# Side-chain changes in a nanobody against an ABC transporter related protein

An arginine in a loop of the target, an ABC transporter related protein, met all three CDRs of the starting nanobody. CDR2 lay against a neighbouring helix, and CDR3 paired with a target strand. All structures and outcomes here were computed, not measured.

Target sequence: MAIRLEDVWLDIDGRAVLRGVTGELKGLNILIGPNGSGKTVLLHAIAGILKPKRGRIDVEGVTSIMFQDPEVHFVAGTVLENAVLWGRGRSDEREIKEIAKELGIADLLNRSPFHLSWGQRKLSALLCALAGKPDVLLLDELPEGLSPRALKTAISAATSTAKTVVMTSHQFLELGWNLHFLADGTLYSGEEALAKASEYEYDKCRCPLFAVEER

Starting binder: EVQLVESGGGVVQPGGSLRLSCAASGFTISRYVLYWYRQAAGIERELIASIFSNGRTYYVDSVKGRFTISRDNSENTMYLQMNSLRAEDTGLYYCASEKARNVIIIIGIDYWGQGTLVTVSS

Backbone model:
């Protein structure tokens, strides 16, 4: 099992954001819920960036995160340099170039990330997160700002790299992944997540990523 | 007390060589990612080379093929062999260390050295 959450409580600025979060995240997981529901806080807790007030988080394997703000990843002058640093010696330049080709950004490797479009910056941040060959990959709002085609490419690269993926989204994407819903500091999974998503009207905005009418 | 102490800086002519050392105390370098940074006058400190805990190395393009980073765990010391030096290599050279963790994120440098001056004068 890759991620186990046992009664996880976490406060931000004196306010309880996670309120006894309990569950298991294994395989491919999509986490939805309204803005401010604590999705980012939960990912940061799983990554060990934030320490819970109470409870326990068990993560099996090397963990990497793609932050919601892609610029957090950019600490060096080129995309390639950033990916090498984020890779922590787990990928060589050839392997990074292969991932970049899969993401459709191989031609950007020698450019400054600050001269890229928003979507290109996101894919470059994802390259940084993948360069570490993680067992557990956390993707904070990956779908935001990516075209459906770019998102499909990013998801393919992510699932080819990591056995366990947790992706947050504001949209209900029909990926065949394990569904989770975070609301009011409580995590719902499976059938309960679907029921909760329906309560928040997410079922009226479902986006079948691979079943959309394409011409 | 944790310390990183650089040595080996000096004045050298273009085309010359220098070997920098970074002696660590208070921690074991084998459990760390080790870096060399360079700071020229009026410029932000820049990364030039890394040696990761698994032994793999990284170099920025401007020094690739000329500089070699290495470490000797038995002496708890990191080295930078600098060959074919150029005027643009002039600056303060810092060693730095970051604890290797099971989470792949860049949190920041845990320890910095004081710096050693390298001057390449024609």

Numbering is sequential along each chain, not by an antibody scheme. Changed residues belong to the binder, and the partners they touch to the target.

## Mutant 1: I105→T

I105 in CDR3 rested against target I49. In a phrase, the prediction for I105→T was far better, and the change was kept. T105 left I49 and made a backbone hydrogen bond to R88. Binder F52 and Y58 gained contact with L85, while the Y35 hydrogen bond and the salt bridges of R56 and K64 disappeared. The smaller, more polar side chain may have let the whole binder reseat.

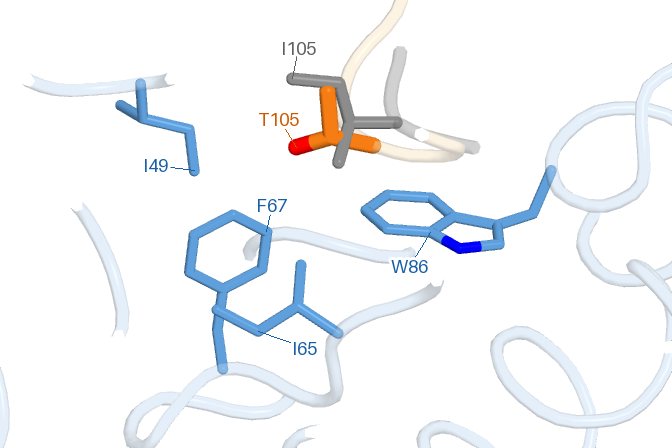
I105→T (old side chain gray, new orange) is shown with target I49, I65, F67 and W86 (blue). These views use one predicted model apiece and draw its polar contacts as dashes; the description keeps to bonds found in a majority of the models.

## Mutant 2: F52→Y

F52 in CDR2 lay against V84, L85, R88 and G89. With F52→Y included, the binder was predicted to fall far short of the best design so far. No reliable placement emerged, perhaps because this patch could not accommodate the added hydroxyl.

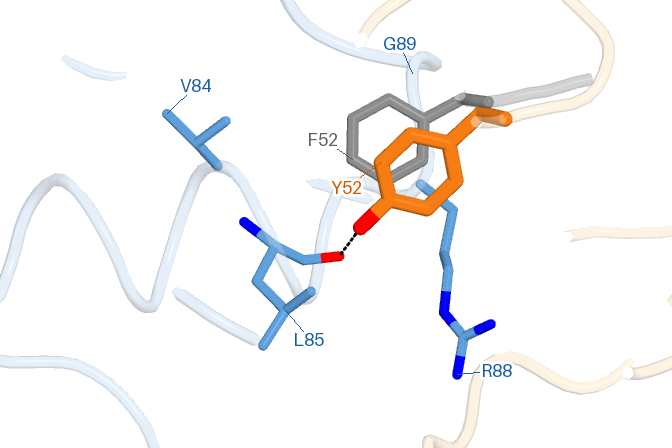
F52→Y is shown with target V84, L85, R88 and G89.

## Mutant 3: N102→T and I104→L

Both CDR3 residues paired with the backbone of T63, and I104 also touched V62, S64, W86 and G132. When N102→T and I104→L went in, predicted affinity rose, and both were carried forward. The pairing persisted, and L104 exchanged W86 for R88. Leucine's shape may fit better, but neither change was tested alone.

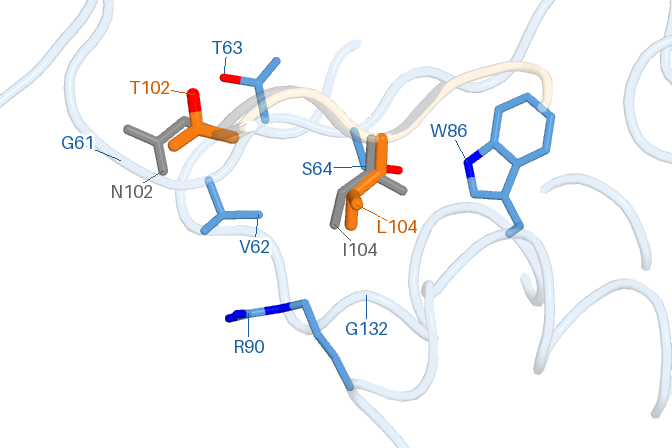
I104→L and N102→T are shown with target V62, T63, S64, W86 and G132.

## Mutant 4: R56→A

R56 in CDR2 hydrogen-bonded to the backbone of G89 and R90. Modelling of R56→A indicated severely impaired binding, so the change was set aside. Alanine only grazed G89, and the missing hydrogen bonds probably mattered in this background.

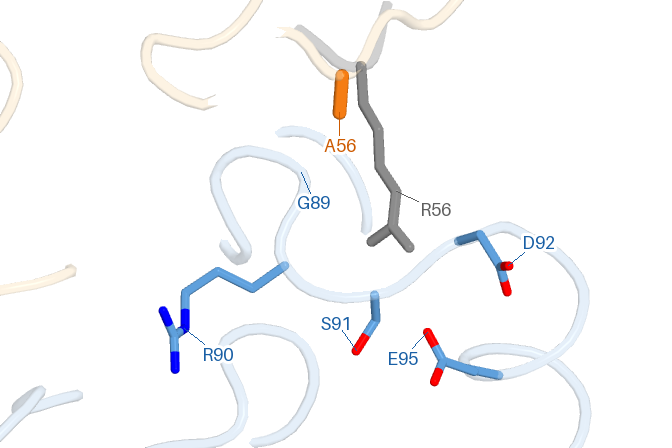
R56→A is shown with target G89, R90 and E95.

## Mutant 5: L104→V

L104 contacted V62, S64, R88 and G132 and paired with T63. If L104→V were made, binding would be expected to suffer greatly. The mutant could not be placed with confidence. Valine may be too short for a space that leucine and isoleucine both filled.

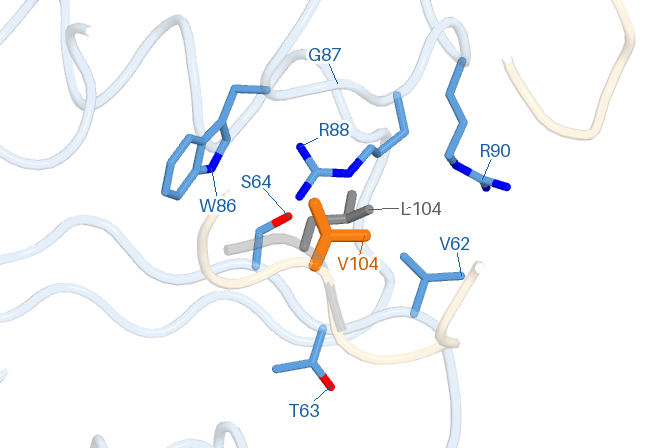
L104→V is shown with target V62, T63, S64 and R88.

## Mutant 6: F52→M

The F52 ring covered V84, L85, R88 and G89. The sequence containing F52→M was predicted to bind far more loosely. Its binding mode was uncertain, but a flexible hydrophobic chain seemed a poor substitute for a flat ring.

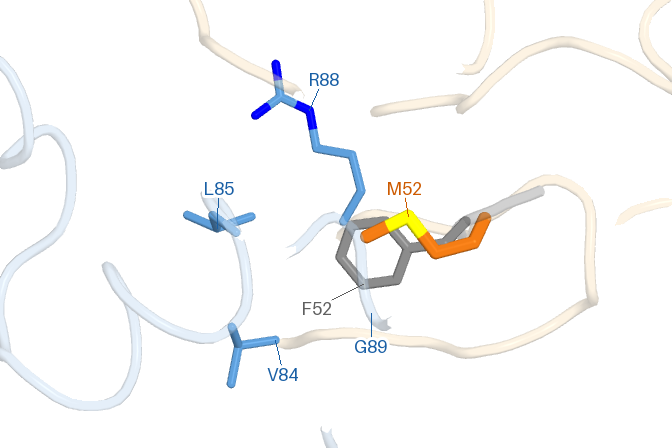
F52→M is laid onto the earlier design's pose beside target V84, L85, R88 and G89.

## Mutant 7: S50→M and N54→E

In CDR2, S50 brushed L85 and N54 hydrogen-bonded to the G89 backbone. The computed verdict on S50→M with N54→E was far worse. No dependable complex resulted. Methionine may have crowded L85, or glutamate may have failed to replace asparagine as a hydrogen-bond donor.

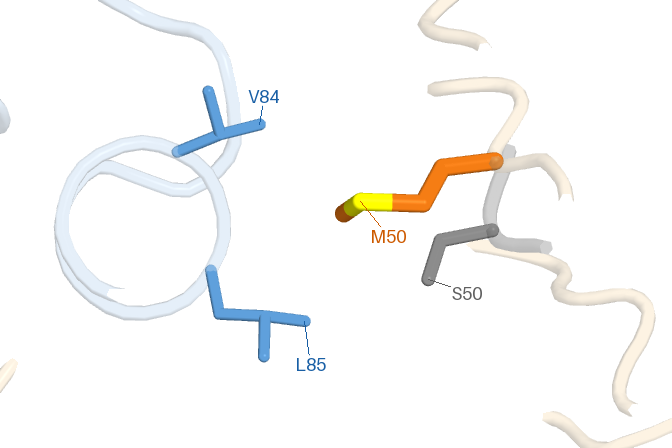
S50→M is shown with target V84 and L85.

## Mutant 8: F52→D

F52 faced the nonpolar V84 and L85 as well as R88 and G89. Carrying F52→D, the binder was expected to trail the best design so far by a wide margin. Its position was unresolved. Any attraction to R88 apparently could not repay the loss of hydrophobic surface.

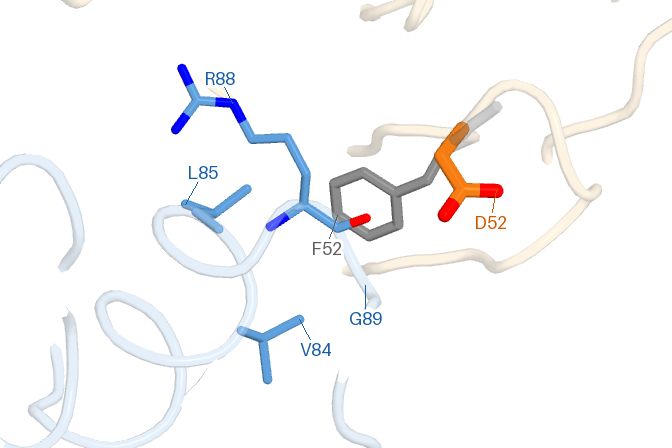
F52→D is laid onto the earlier design's pose beside target V84, L85, R88 and G89.

## Mutant 9: E98→D and T105→F

In CDR3, E98 formed a salt bridge with R88, and T105 made a backbone hydrogen bond to it. With E98→D and T105→F introduced, predicted affinity fell sharply. No trustworthy arrangement was found. The shorter acid, the bulky ring or both may have disturbed the fit around R88.

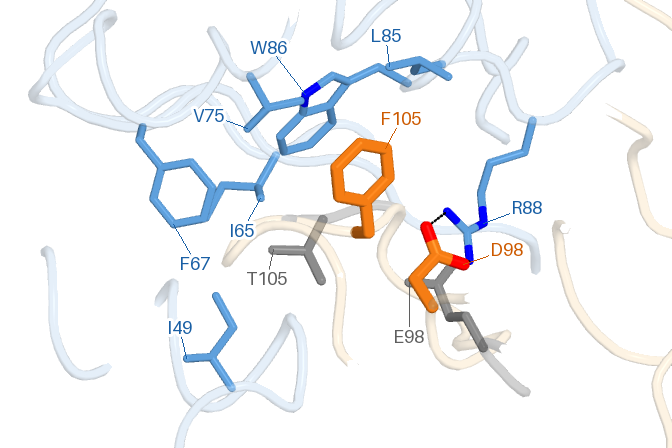
T105→F and E98→D are shown with target I49, F67, W86 and R88.

## Mutant 10: Y35→R, Y58→I and I106→E

Y35 in CDR1 grazed R88, and Y58 in CDR2 lay on E81, V84 and L85. I106 in CDR3 sat against F67, V72 and W86, with a backbone hydrogen bond to R88. The calculation for Y35→R, Y58→I and I106→E showed greatly impaired binding. The geometry was uncertain. A positive charge near R88, a lost ring and an acid in a hydrophobic patch were all plausible causes.

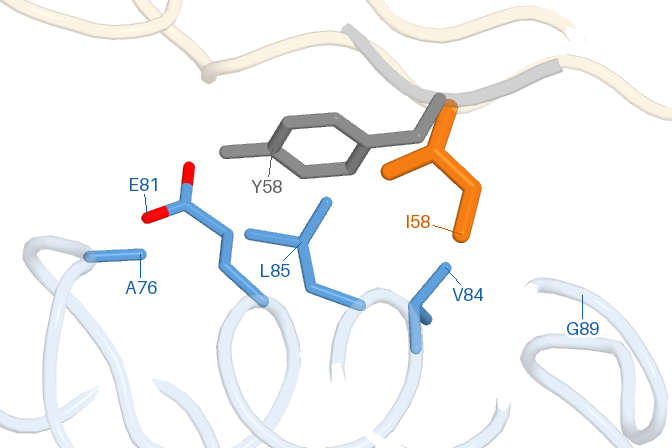
Y58→I is laid onto the earlier design's pose beside target E81, V84 and L85.

## Mutant 11: V33→H, R56→A and T102→N

V33 in CDR1 scarcely reached R88, R56 bonded to the backbone of G89 and R90, and T102 paired with T63. Making V33→H, R56→A and T102→N together was predicted to improve binding, and this became the best design so far. H33 settled against R88, A56 rested on G89, and N102 kept the pairing. Binder V103 gained contact with T63, while F52 lost V84. Since R56→A alone had been very costly, its companions apparently compensated, possibly through the histidine contact, although no mutant isolated that effect.

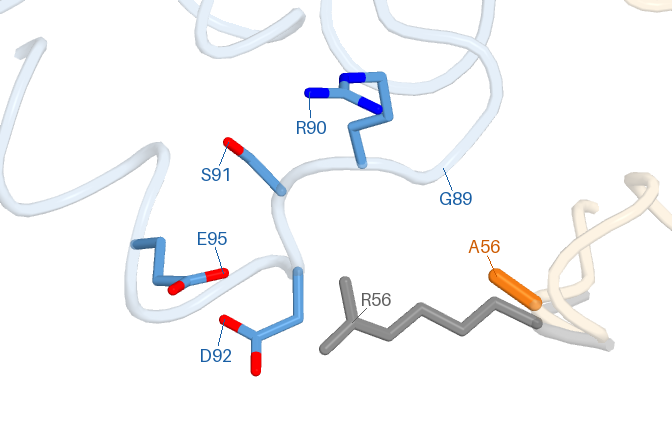
R56→A is shown with target G89, R90 and E95.

## Mutant 12: Y35→N and F52→W

Y35 lightly touched R88, and F52 now covered L85, R88 and G89. The sequence with Y35→N and F52→W bound much more loosely in the prediction. N35 had no stable partner, while W52 kept the ring's contacts and added V84. Binder L47 lost L85 and Y58 lost E81, so the larger ring may have displaced its neighbours, though Y35→N could also have contributed.

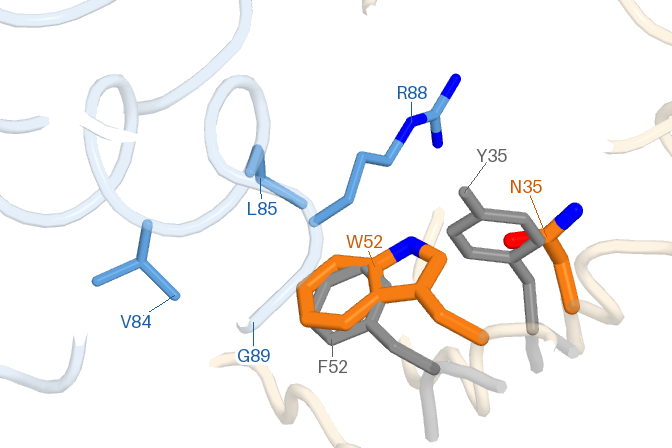
F52→W and Y35→N are shown with target V84, L85, R88 and G89.

## Mutant 13: Y59→F, I106→E and I107→G

Y59 in CDR2 skimmed E81, and I107 in CDR3 skimmed R88. I106 engaged F67, V72, W86 and R88. In short, the prediction for Y59→F, I106→E and I107→G was far worse. F59 made no lasting contact, G107 stayed marginal, and E106 lost F67 and the backbone bond to R88. Charge in a nonpolar patch was a likely cost, and glycine may have loosened the loop.

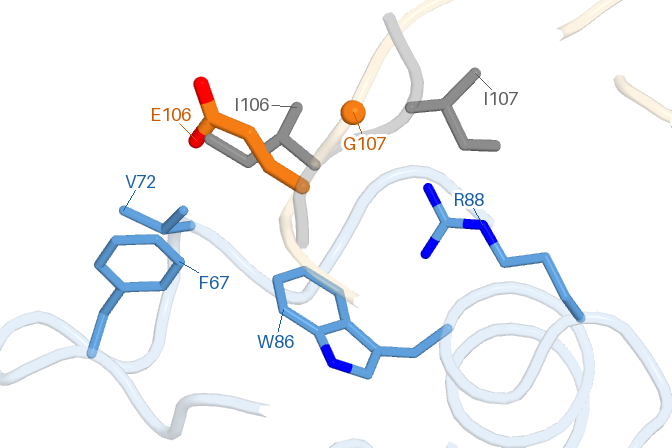
I106→E and I107→G are shown with target F67, V72, W86 and R88.

## Mutant 14: I106→D

I106 occupied the patch formed by F67, V72 and W86. With I106→D present, the binder was predicted to underperform the best design so far. D106 retained W86 and the backbone bond to R88 but lost F67 and V72, suggesting that hydrophobic packing mattered here.

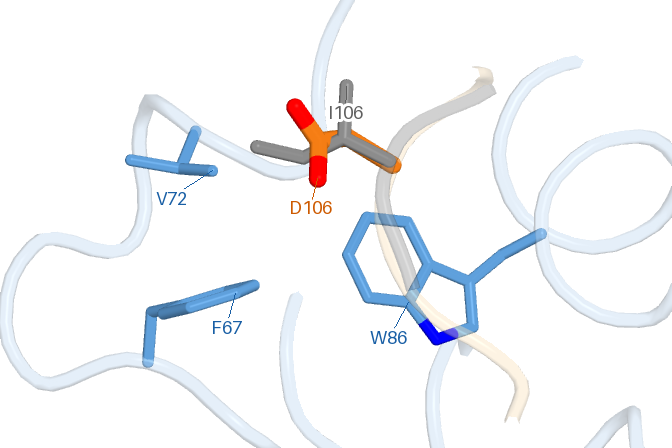
I106→D is shown with target F67, V72 and W86.

## Mutant 15: N102→D

N102 paired with T63. When N102→D was put into the binder, computed affinity held about level, and the change was not adopted. The pairing survived, presumably because a bond between backbones depends little on the side chain.

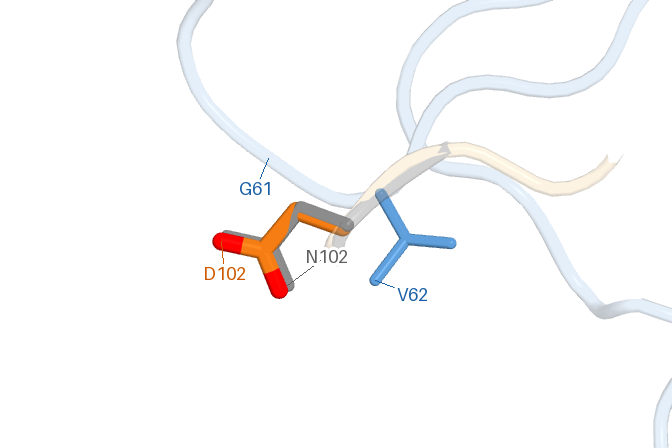
N102→D is shown with target G61 and V62.

## Mutant 16: E98→D and I106→W

E98 was salt-bridged to R88, and I106 touched F67, V72 and W86. Modelling of E98→D with I106→W gave strongly impaired binding. D98 kept the bridge. W106 lay on V75, L85, W86 and R88, having lost F67, V72 and the backbone bond to R88. Tryptophan was probably too large for the original site, though the shorter acid may have contributed.

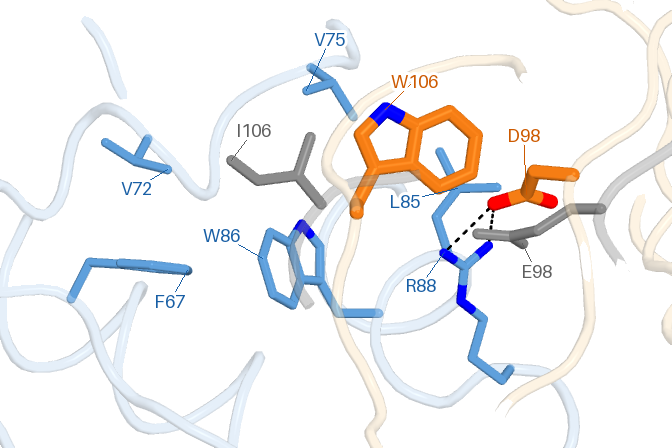
I106→W and E98→D are shown with target F67, V72, V75, L85, W86 and R88.

## Mutant 17: H33→N

H33 lay against R88. If H33→N were made, binding would be expected to stay much the same, and histidine was retained. N33 hardly reached R88, and binder N54 moved its hydrogen bond from the backbone of G89 to that of R88. The histidine ring therefore seemed dispensable.

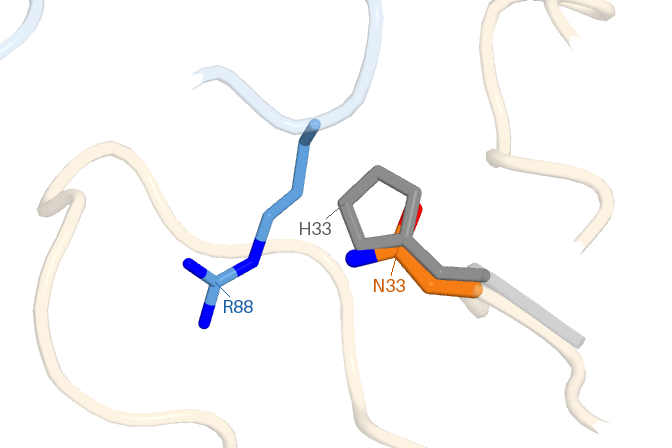
H33→N is shown with target R88.

## The best design and what the target wants

Mutant 11 was the best overall, with a confidently modelled interface and far better predicted binding than the start. It carried V33→H, R56→A, I104→L and I105→T.

Final binder: EVQLVESGGGVVQPGGSLRLSCAASGFTISRYHLYWYRQAAGIERELIASIFSNGATYYVDSVKGRFTISRDNSENTMYLQMNSLRAEDTGLYYCASEKARNVLTIIGIDYWGQGTLVTVSS

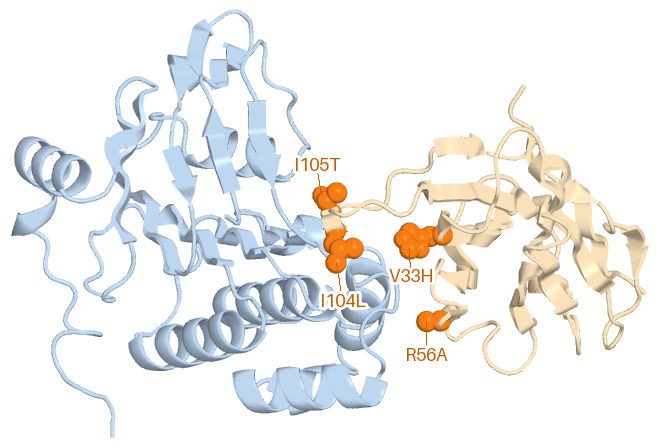
The final complex is shown with the target pale blue, the binder pale orange and side chains that differ from the start as orange spheres.

The predictions favored a binder that surrounded target R88, with a salt bridge from E98, packing from F52 and L104, and backbone hydrogen bonds from positions 105 and 106. Threonine was much preferred to isoleucine at 105. Position 52 called for phenylalanine, 104 for leucine or isoleucine, and 106 for isoleucine against target F67, V72 and W86. Binder L47 and Y58 covered target L85, and N54 bonded to the G89 backbone, although none was tested alone.

Position 102, which paired through its backbone, accepted asparagine, threonine or aspartate, and 33 accepted histidine or asparagine. Alanine at 56 was favored only alongside the changes at 33 and 102. The predictions argued against tyrosine, methionine or aspartate at 52, valine at 104 and an acid at 106. Bulkier rings at 52, 105 and 106 and aspartate at 98 also fared poorly, but were tried only in combination with other changes.